The starting design was a 92-residue minibinder that laid two helices against a bacterial DUF4160 domain-containing protein.

Target sequence: MPKYYEYKIAGYYLYFTSHCTIEAMHVHASDRHLTESGSAKFFVKGNGDTVVQNRGILTDREISKIQAFIRMNYQEMYLAWAAYSDNSFYRG

Starting binder: MSIGEARSFEELVNYLIELVGEYKRMLPFSKGRDISDITLGFFRAVARIKDARKRTGKISDAEFLRRVKGAAYRLEAGLRRLLADYRRHHHQ

Folding the sequences together gives this model.
């Protein structure tokens, strides 16, 4: 999975996947050592709000910091995701 | 539309998604990583501008848009160079 940003947010890299629907960018937070179940997974809504699909081993504070980052940056995250994905869709 | 004509960050991002789509259609699949790297450069630039705005509290919406347009012009230039380089190598 490609990293979204070169630096860690709350101690974790943010990854996105090529699997997409118009309303469903998914973001994974991992430190390269966490298992899938230990990693956090977020569903990003069109307005930048997130639903935590899996917390993994992340703390409430770490989750909140990642959610705040996504809320502030989701529009350009969609651009990066669209550039990676072959059939990406973005509607804000 | 052009980068200069965008009146909001949302308009700018929507234009850039369309622009990236155009370049993806003109380039082979093997250039997908290069396109993605160029768009991640834009994201990094925008992240720095957002961080500066948060730290200073002194960047208006108009100034923010102006600065992110600068990053957008660099993204466009990167895409144009990538296409030009590809065309030179595949016409020889």
């Amino acid at each position: 999975m490609p990293k979204y940003y070169e630096y860690k947010i709350a101690g974790y890299y943010l990854y996105f996947t090529s699997h997409c629907t118009i309303e469903a960018m998914h973001v994974h937070a991992s430190d390269r050592h966490l298992t899938e179940s230990g990693s956090a997974k977020f569903f990003v809504k069109g307005n930048g709000d997130t639903v935590v699909q899996n917390r993994g081993i992340l703390t409430d504070r770490e989750i909140s910091k990642i959610q705040a980052f996504i809320r502030m940056n989701y529009q350009e995250m969609y651009l990066a995701w669209a550039a990676y994905s072959d059939n990406s869709f973005y509607r804000g | 539309m052009s980068i200069g004509e965008a009146r909001s960050f949302e308009e700018l991002v929507n234009y850039l998604i369309e622009l990236v789509g155009e370049y993806k259609r003109m380039l082979p699949f093997s250039k997908g990583r290069d396109i993605s790297d160029i768009t991640l450069g834009f994201f990094r630039a925008v992240a720095r501008i957002k961080d500066a705005r948060k730290r200073t509290g002194k960047i208006s919406d108009a100034e923010f848009l102006r600065r992110v347009k600068g990053a957008a012009y660099r993204l466009e230039a990167g895409l144009r160079r990538l296409l030009a380089d590809y065309r030179r190598h595949h016409h020889q």

Along the binder's first helix, Phe9, Val13, Leu16, Ile17 and Val20 followed a target helix past Gln75, Glu76, Leu79 and Ala83, and binder Lys24 hydrogen-bonded to the backbone at its end. From the binder's second helix, Thr39 and Phe42 met the same target helix, while Phe43, Arg44 and Ala47 reached the target loop around Tyr5. Salt bridges joined binder Arg44 to target Glu6 and binder Lys50 to target Glu76.

All structures here were generated by a model, and their effects on binding were computed, not measured. Each variant was built from, and compared with, the best design up to that point, called the working design.

## Variant 1: K24R

Replacing Lys24 with arginine in the first helix reduced predicted binding. The lysine had hydrogen-bonded to the backbone of target Ala82 and Ser85, a natural role for a positive charge at the end of a helix, where carbonyl oxygens are exposed. Arginine's broader tip may fit there less well, but the variant could not be placed reliably on the target. Lys24 stayed.

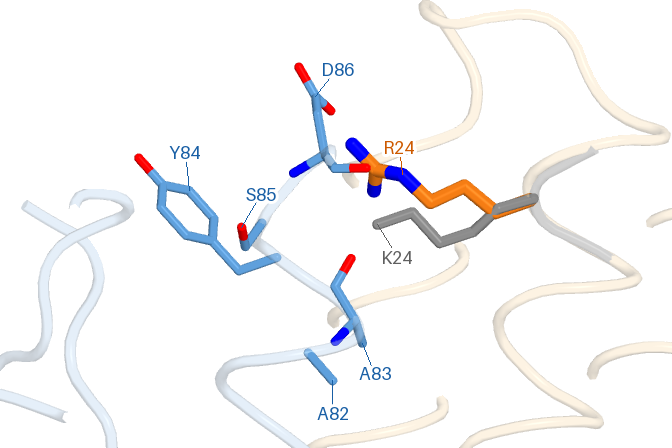
K24R laid onto the earlier design's pose, with the old side chain in gray, the new one in orange and target residues Ala82 to Asp86 in blue. Here and below, any dashes link polar atoms that lie close in one sampled model; the text goes by what most predictions agree on, which may be fewer bonds.

## Variant 2: F29R

With F29R, in the second helix, computed binding went up. Both phenylalanine and arginine only grazed target Asp86, so direct contact explains little. Elsewhere, binder Lys24 gained a salt bridge to Asp86, and both it and binder Ile35 came against target Ala83. An extra positive charge may suit this acidic neighbourhood. The substitution entered the working design.

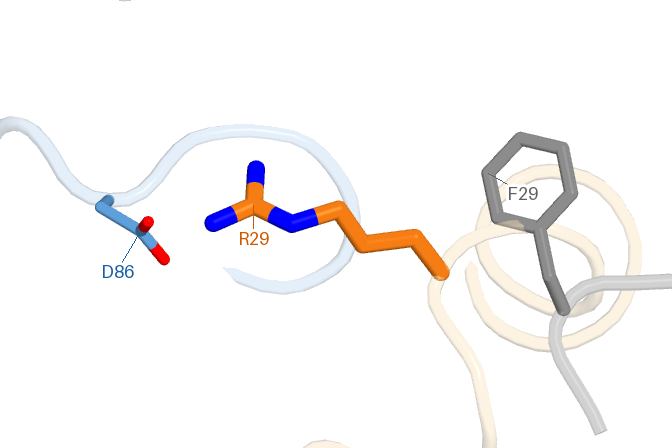
F29R near target Asp86.

## Variant 3: S36L

Predicted affinity was much higher when leucine replaced Ser36 in the second helix. Serine had touched only target Tyr84, whereas leucine also reached Pro2, Phe16 and Ala80. Binder Arg33 and Leu40 gained contacts with target Pro2 and Phe16, respectively, although Lys24 lost its hydrogen bond to target Ser85. Leucine probably filled a hydrophobic hollow that the small, polar serine had left open. It was carried forward alongside Arg29.

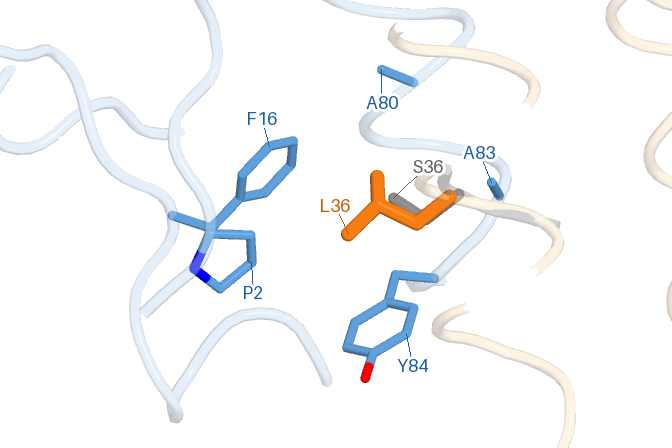
S36L among target Pro2, Phe16, Ala80, Ala83 and Tyr84.

## Variant 4: L40I

One helical turn further along, L40I made the modelled interface deteriorate. Leucine had lain against target Tyr4, Phe16 and Ala80. Isoleucine kept Phe16 and picked up Pro2 but lost the others, while binder Arg44 added a contact with target Glu6. The two side chains are the same size but branch at different points, and the resulting trade seems to have been unfavorable in this setting. Leu40 was retained.

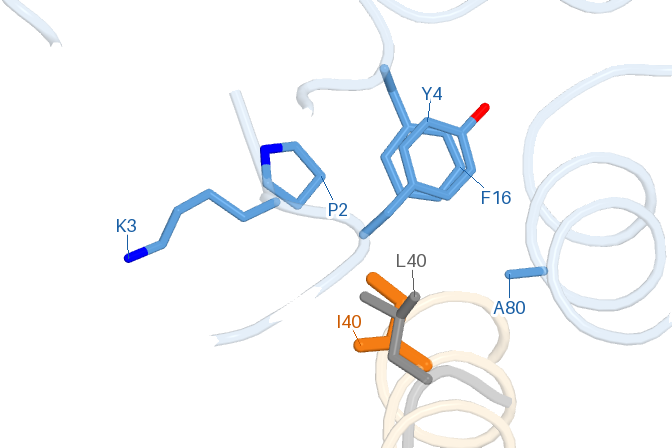
L40I with target Pro2, Lys3, Tyr4, Phe16 and Ala80.

## Variant 5: T39V

Computed binding went down sharply with T39V. Thr39, on the second helix, had rested against target Leu79, Ala80 and Ala83, and the variant had no dependable bound arrangement. Valine merely exchanges threonine's hydroxyl for a methyl group, and the contacts do not explain so large an effect. The working design kept threonine.

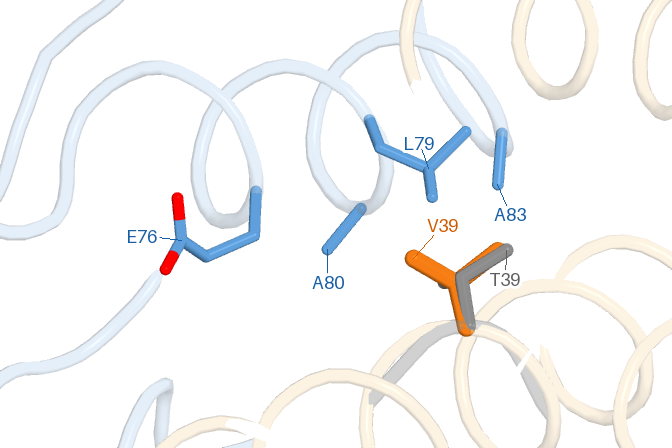
T39V laid onto the earlier design's pose, beside target Glu76, Leu79, Ala80 and Ala83.

## Variant 6: I35E

Glutamate in place of Ile35, also in the second helix, left predicted affinity far lower. Isoleucine had leaned on target Ala83, which glutamate hardly reached. Binder Leu40 also exchanged target Phe16 for Pro2, and gains elsewhere, including the restored bond from Lys24 to target Ser85, did not compensate. The likely cost was replacing a nonpolar contact with a charge that prefers water. The substitution was dropped.

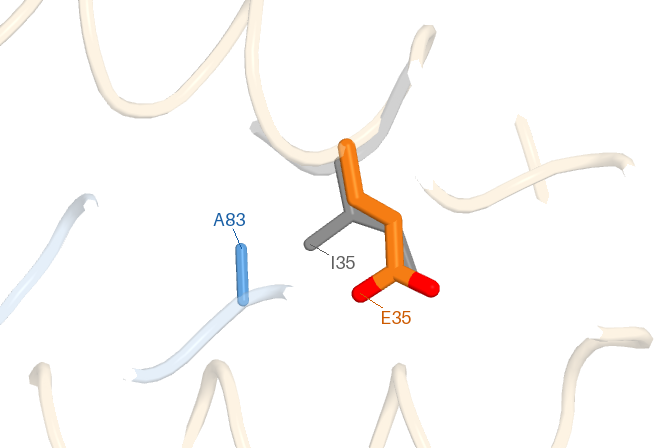
I35E next to target Ala83.

## Variant 7: F43V

Shrinking Phe43 to valine in the second helix improved predicted binding. The ring had touched target Tyr4, Tyr5, Phe69, Asn73, Glu76 and Met77, of which valine kept only Tyr5 and Glu76. However, the neighbouring binder Arg44 gained a hydrogen bond to the backbone of target Tyr4 and a contact with Glu6, and Lys24 recovered its bond to target Ser85. Binder Phe42 lost contact with target Glu76, and Arg48 lost a salt bridge to target Glu6.

A smaller side chain may have let the helix settle better against the target loop, so a residue that touches more is not always a better fit. Val43 joined Arg29 and Leu36 in the working design.

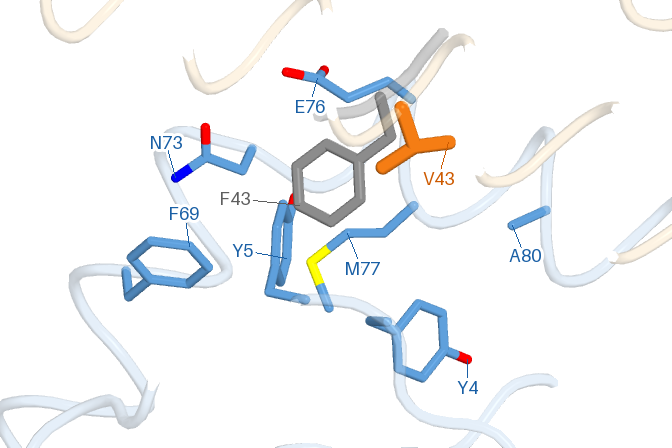
F43V with surrounding target residues, including Tyr4, Tyr5, Phe69, Glu76 and Met77.

## Variant 8: T39W

Tryptophan at binder position 39 greatly reduced predicted binding. Threonine had sat against target Leu79, Ala80 and Ala83, but no trustworthy placement emerged for the variant. There is probably too little room between the helices for a bulky indole ring, though size is evidently not the only thing that matters here, given the earlier valine result. Thr39 remained.

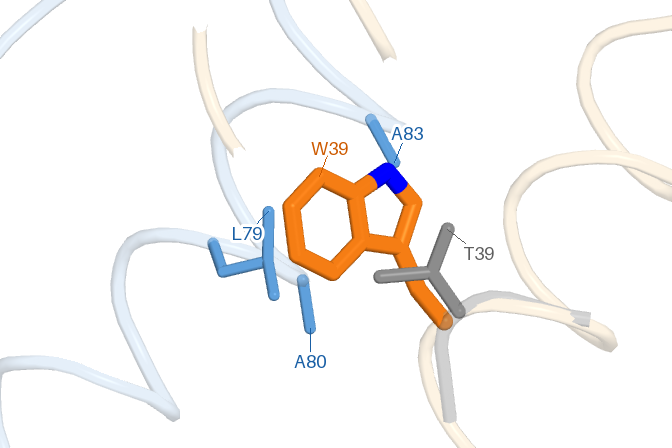
T39W laid onto the earlier design's pose, facing target Leu79, Ala80 and Ala83.

## Variant 9: I17V

Predicted binding was essentially unchanged by I17V in the first helix. Valine touched target Tyr78 and Leu79 just as isoleucine had, suggesting that the extra carbon contributed little. With no clear gain, the working design kept Ile17.

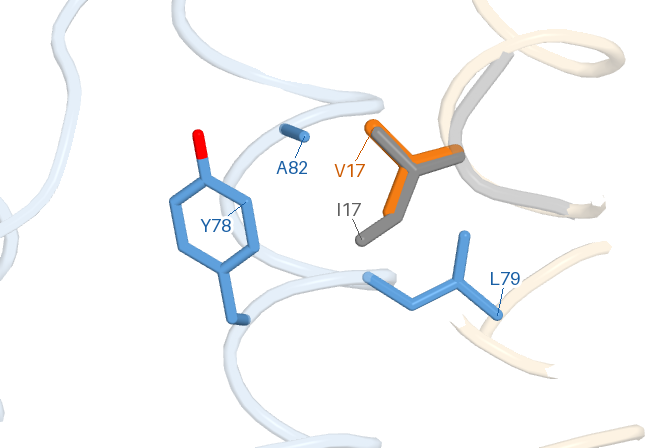
I17V beside target Tyr78, Leu79 and Ala82.

## Variant 10: T39V with Val43

T39V was tried again, now in the design carrying Val43, and computed binding held steady. Valine preserved threonine's contacts with target Leu79, Ala80 and Ala83. Binder Phe9 reached target Gln75 and Lys24 bonded to the backbone of target Ala83, while Leu36 lost target Ala80.

Only position 43 distinguished this variant from the earlier T39V, so the cost of a substitution depended on a residue one turn away. Threonine was kept.

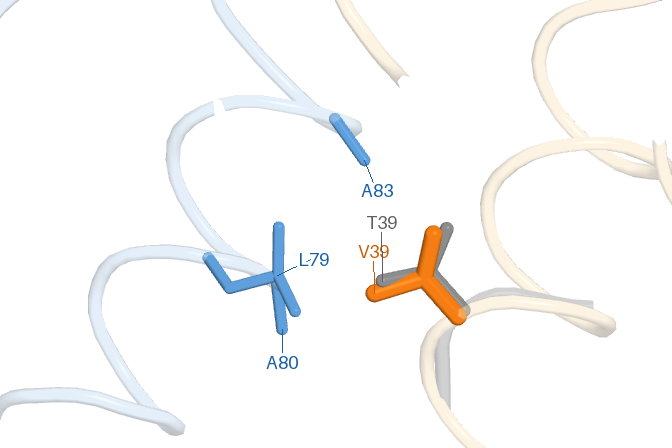
T39V against target Leu79, Ala80 and Ala83.

## Variant 11: F9M

Exchanging Phe9 for methionine, early in the first helix, made little difference to predicted affinity. Either side chain lay against target Glu76, so the aromatic ring appears dispensable. Further away, binder Lys24 traded its salt bridge with target Asp86 for a backbone bond to Ala83, and binder Leu36 lost target Ala80. The substitution was not adopted.

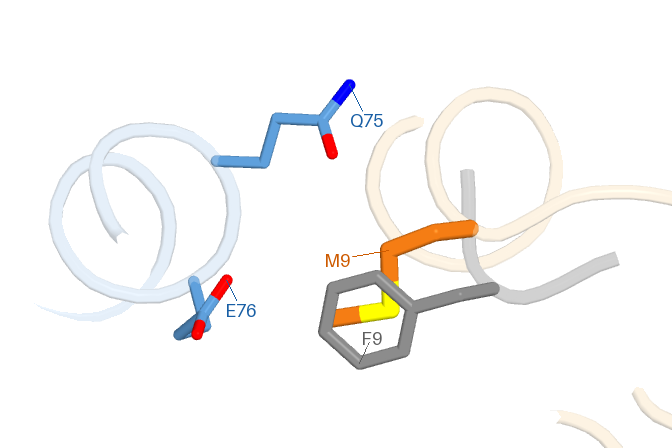
F9M near target Gln75 and Glu76.

## Variant 12: I17L

With I17L, the modelled interface was about as good as before. Leucine maintained the contacts with target Tyr78 and Leu79. Taken with the valine result, this suggests that the position accepts aliphatic side chains without much regard for their branching. Ile17 again stayed.

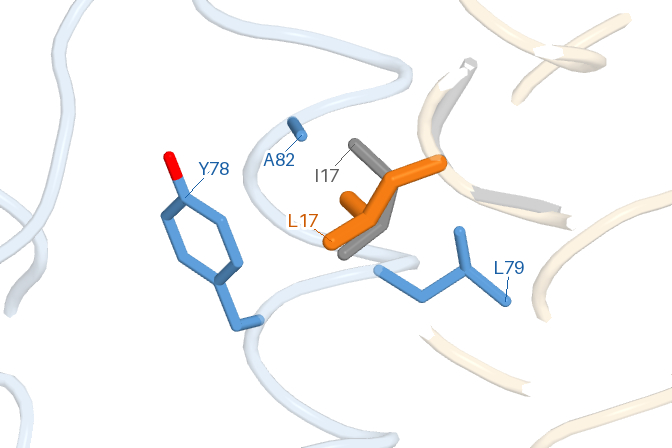
I17L alongside target Tyr78, Leu79 and Ala82.

## Variant 13: L40I with Val43

Repeating L40I in the design carrying Val43 left predicted binding about the same. Isoleucine again kept target Phe16 and exchanged Tyr4 for Pro2, while binder Thr39 lost contact with target Leu79. In this working design Leu40 had no steady contact with target Ala80 to lose, which may be why the swap cost less than before. Leucine remained in place.

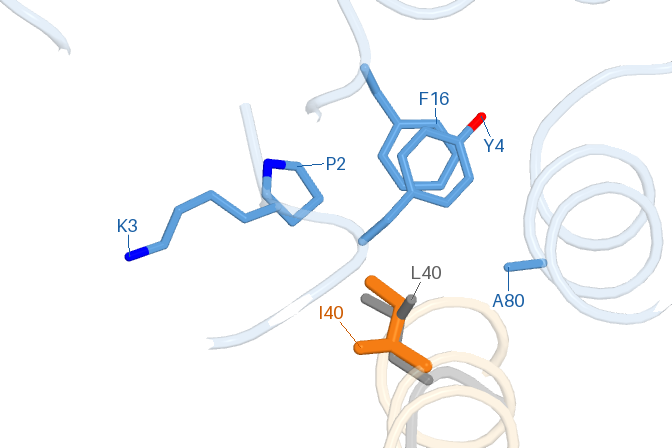
L40I among target Pro2, Lys3, Tyr4, Phe16 and Ala80.

## Variant 14: V43H

The modelled interface deteriorated markedly when histidine replaced Val43. Histidine kept valine's partners, added target Tyr4 and Met77, and hydrogen-bonded to the backbone of Tyr4 and Glu76. Its binder neighbours lost ground, however: Arg44 gave up its bond to target Tyr4, Leu40 lost contact with the same residue, and Leu36 left target Ala80.

As with phenylalanine, a ring here seems to make its own contacts at the expense of the surrounding fit. Burying a polar group may have added to the cost. Val43 was retained.

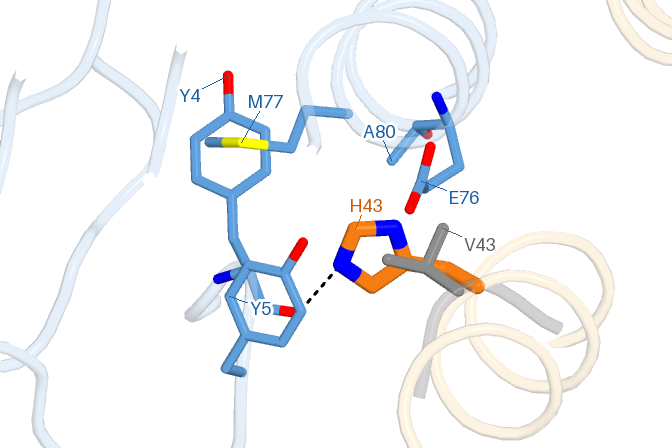
V43H with target Tyr4, Tyr5, Glu76, Met77 and Ala80.

## Variant 15: L40Y

Tyrosine at binder position 40 sent computed binding steeply down. It still touched target Tyr4 and formed a hydrogen bond to the backbone of Lys3, but it lost leucine's contact with Phe16. Binder Arg44 also lost its bonds to the backbone of target Lys3 and Tyr4, along with close contact with Glu6. The larger side chain probably disturbed the fit against this loop, and the variant was set aside.

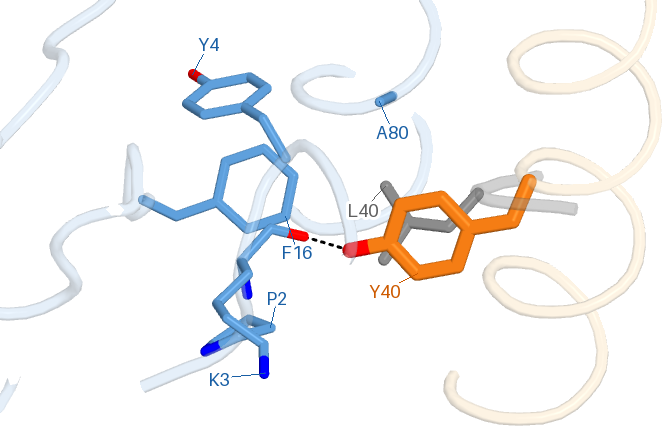
L40Y beside target Pro2, Lys3, Tyr4, Phe16 and Ala80.

## Variant 16: E10T

Predicted affinity was much lower after E10T in the first helix. Glutamate had lain against target Gln75, whereas threonine found no consistent partner. The binder shifted on the target, and its Val20 lost contact with target Leu79. A short, branched side chain may lack the reach or suit the helix less well, though the local contact hardly explains the whole shift. Glu10 stayed.

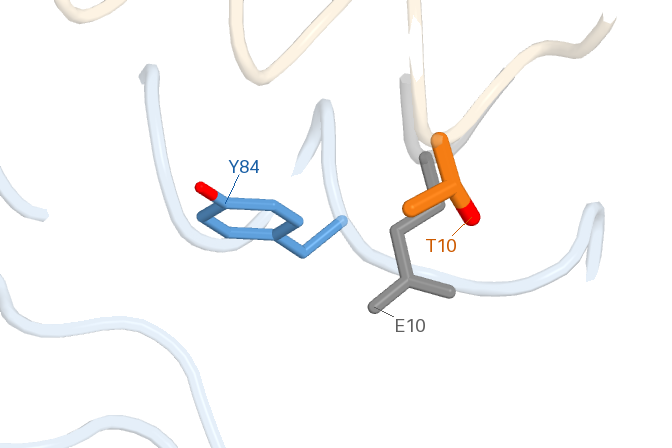
E10T with the old binder laid onto the new pose and target Tyr84 drawn.

## Variant 17: V20L

Lengthening Val20 to leucine reduced predicted binding severely. Valine had nestled against target Leu79 and Ala83 from the first helix. The variant's position on the target was too uncertain for new contacts to be read, but a plausible inference is that this spot has no room for a longer side chain. The working design kept valine.

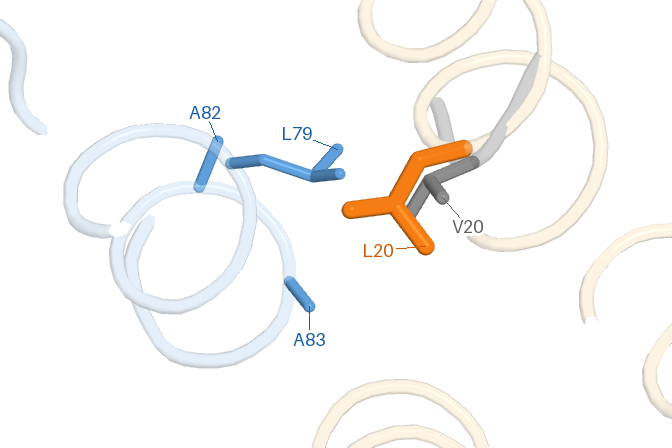
V20L laid onto the earlier design's pose, near target Leu79, Ala82 and Ala83.

## Variant 18: F42W

Computed binding barely moved with F42W in the second helix. Tryptophan preserved phenylalanine's contact with target Leu79 and extended to Glu76. The position apparently has room for a larger ring but gains little from it, so Phe42 was kept.

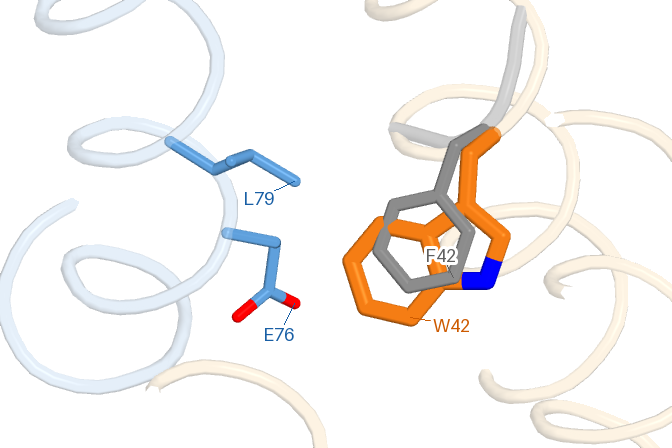
F42W against target Glu76 and Leu79.

## The resulting design

The best design overall carried F29R, S36L and F43V. Its predicted binding was far better than that of the start, and its interface was modelled with confidence.

Final binder: MSIGEARSFEELVNYLIELVGEYKRMLPRSKGRDILDITLGFVRAVARIKDARKRTGKISDAEFLRRVKGAAYRLEAGLRRLLADYRRHHHQ

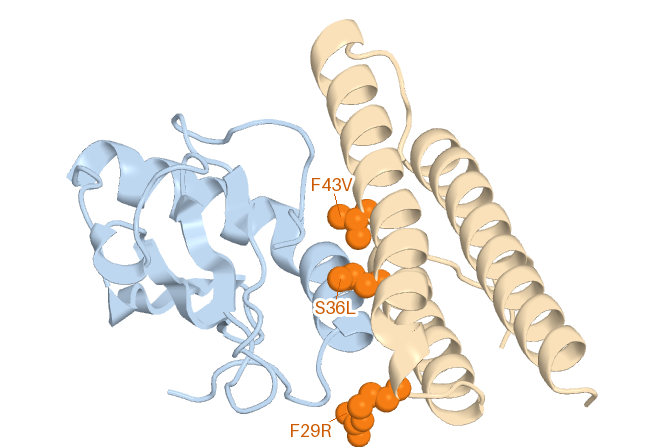
The whole final complex, with the target in pale blue, the binder in pale orange and the side chains from F29R, S36L and F43V as orange spheres.

## What this target wants from a binder

The predictions favor a close-fitting, largely nonpolar face over target Leu79, Ala80 and Ala83, extended by a leucine at binder position 36 into the patch formed by target Pro2, Phe16 and Tyr84. On the binder, they favor compact side chains at positions 20, 39 and 43: valine at 20 and 43, and threonine at 39, where valine was tolerated only alongside Val43. Position 35 suits a nonpolar residue, and position 40 an aliphatic one, most reliably leucine. Positions 9, 17 and 42 accepted the other hydrophobic residues tried.

Around that core, the favored design holds the target through polar anchors. Binder Lys24 meets the end of the target helix and Asp86, with Arg29 preferred over phenylalanine nearby. Binder Arg44 engages target Glu6 and the backbone of Lys3 and Tyr4, binder Lys50 engages target Met72, Asn73 and Glu76, and binder Glu10 rests against target Gln75.

The predictions argue against extra bulk at binder positions 20 and 39, rings at 40 and 43, glutamate at 35, threonine at 10 and arginine at 24. They favor added size where it appears to fill open hydrophobic space and leaves the neighbouring residues well seated.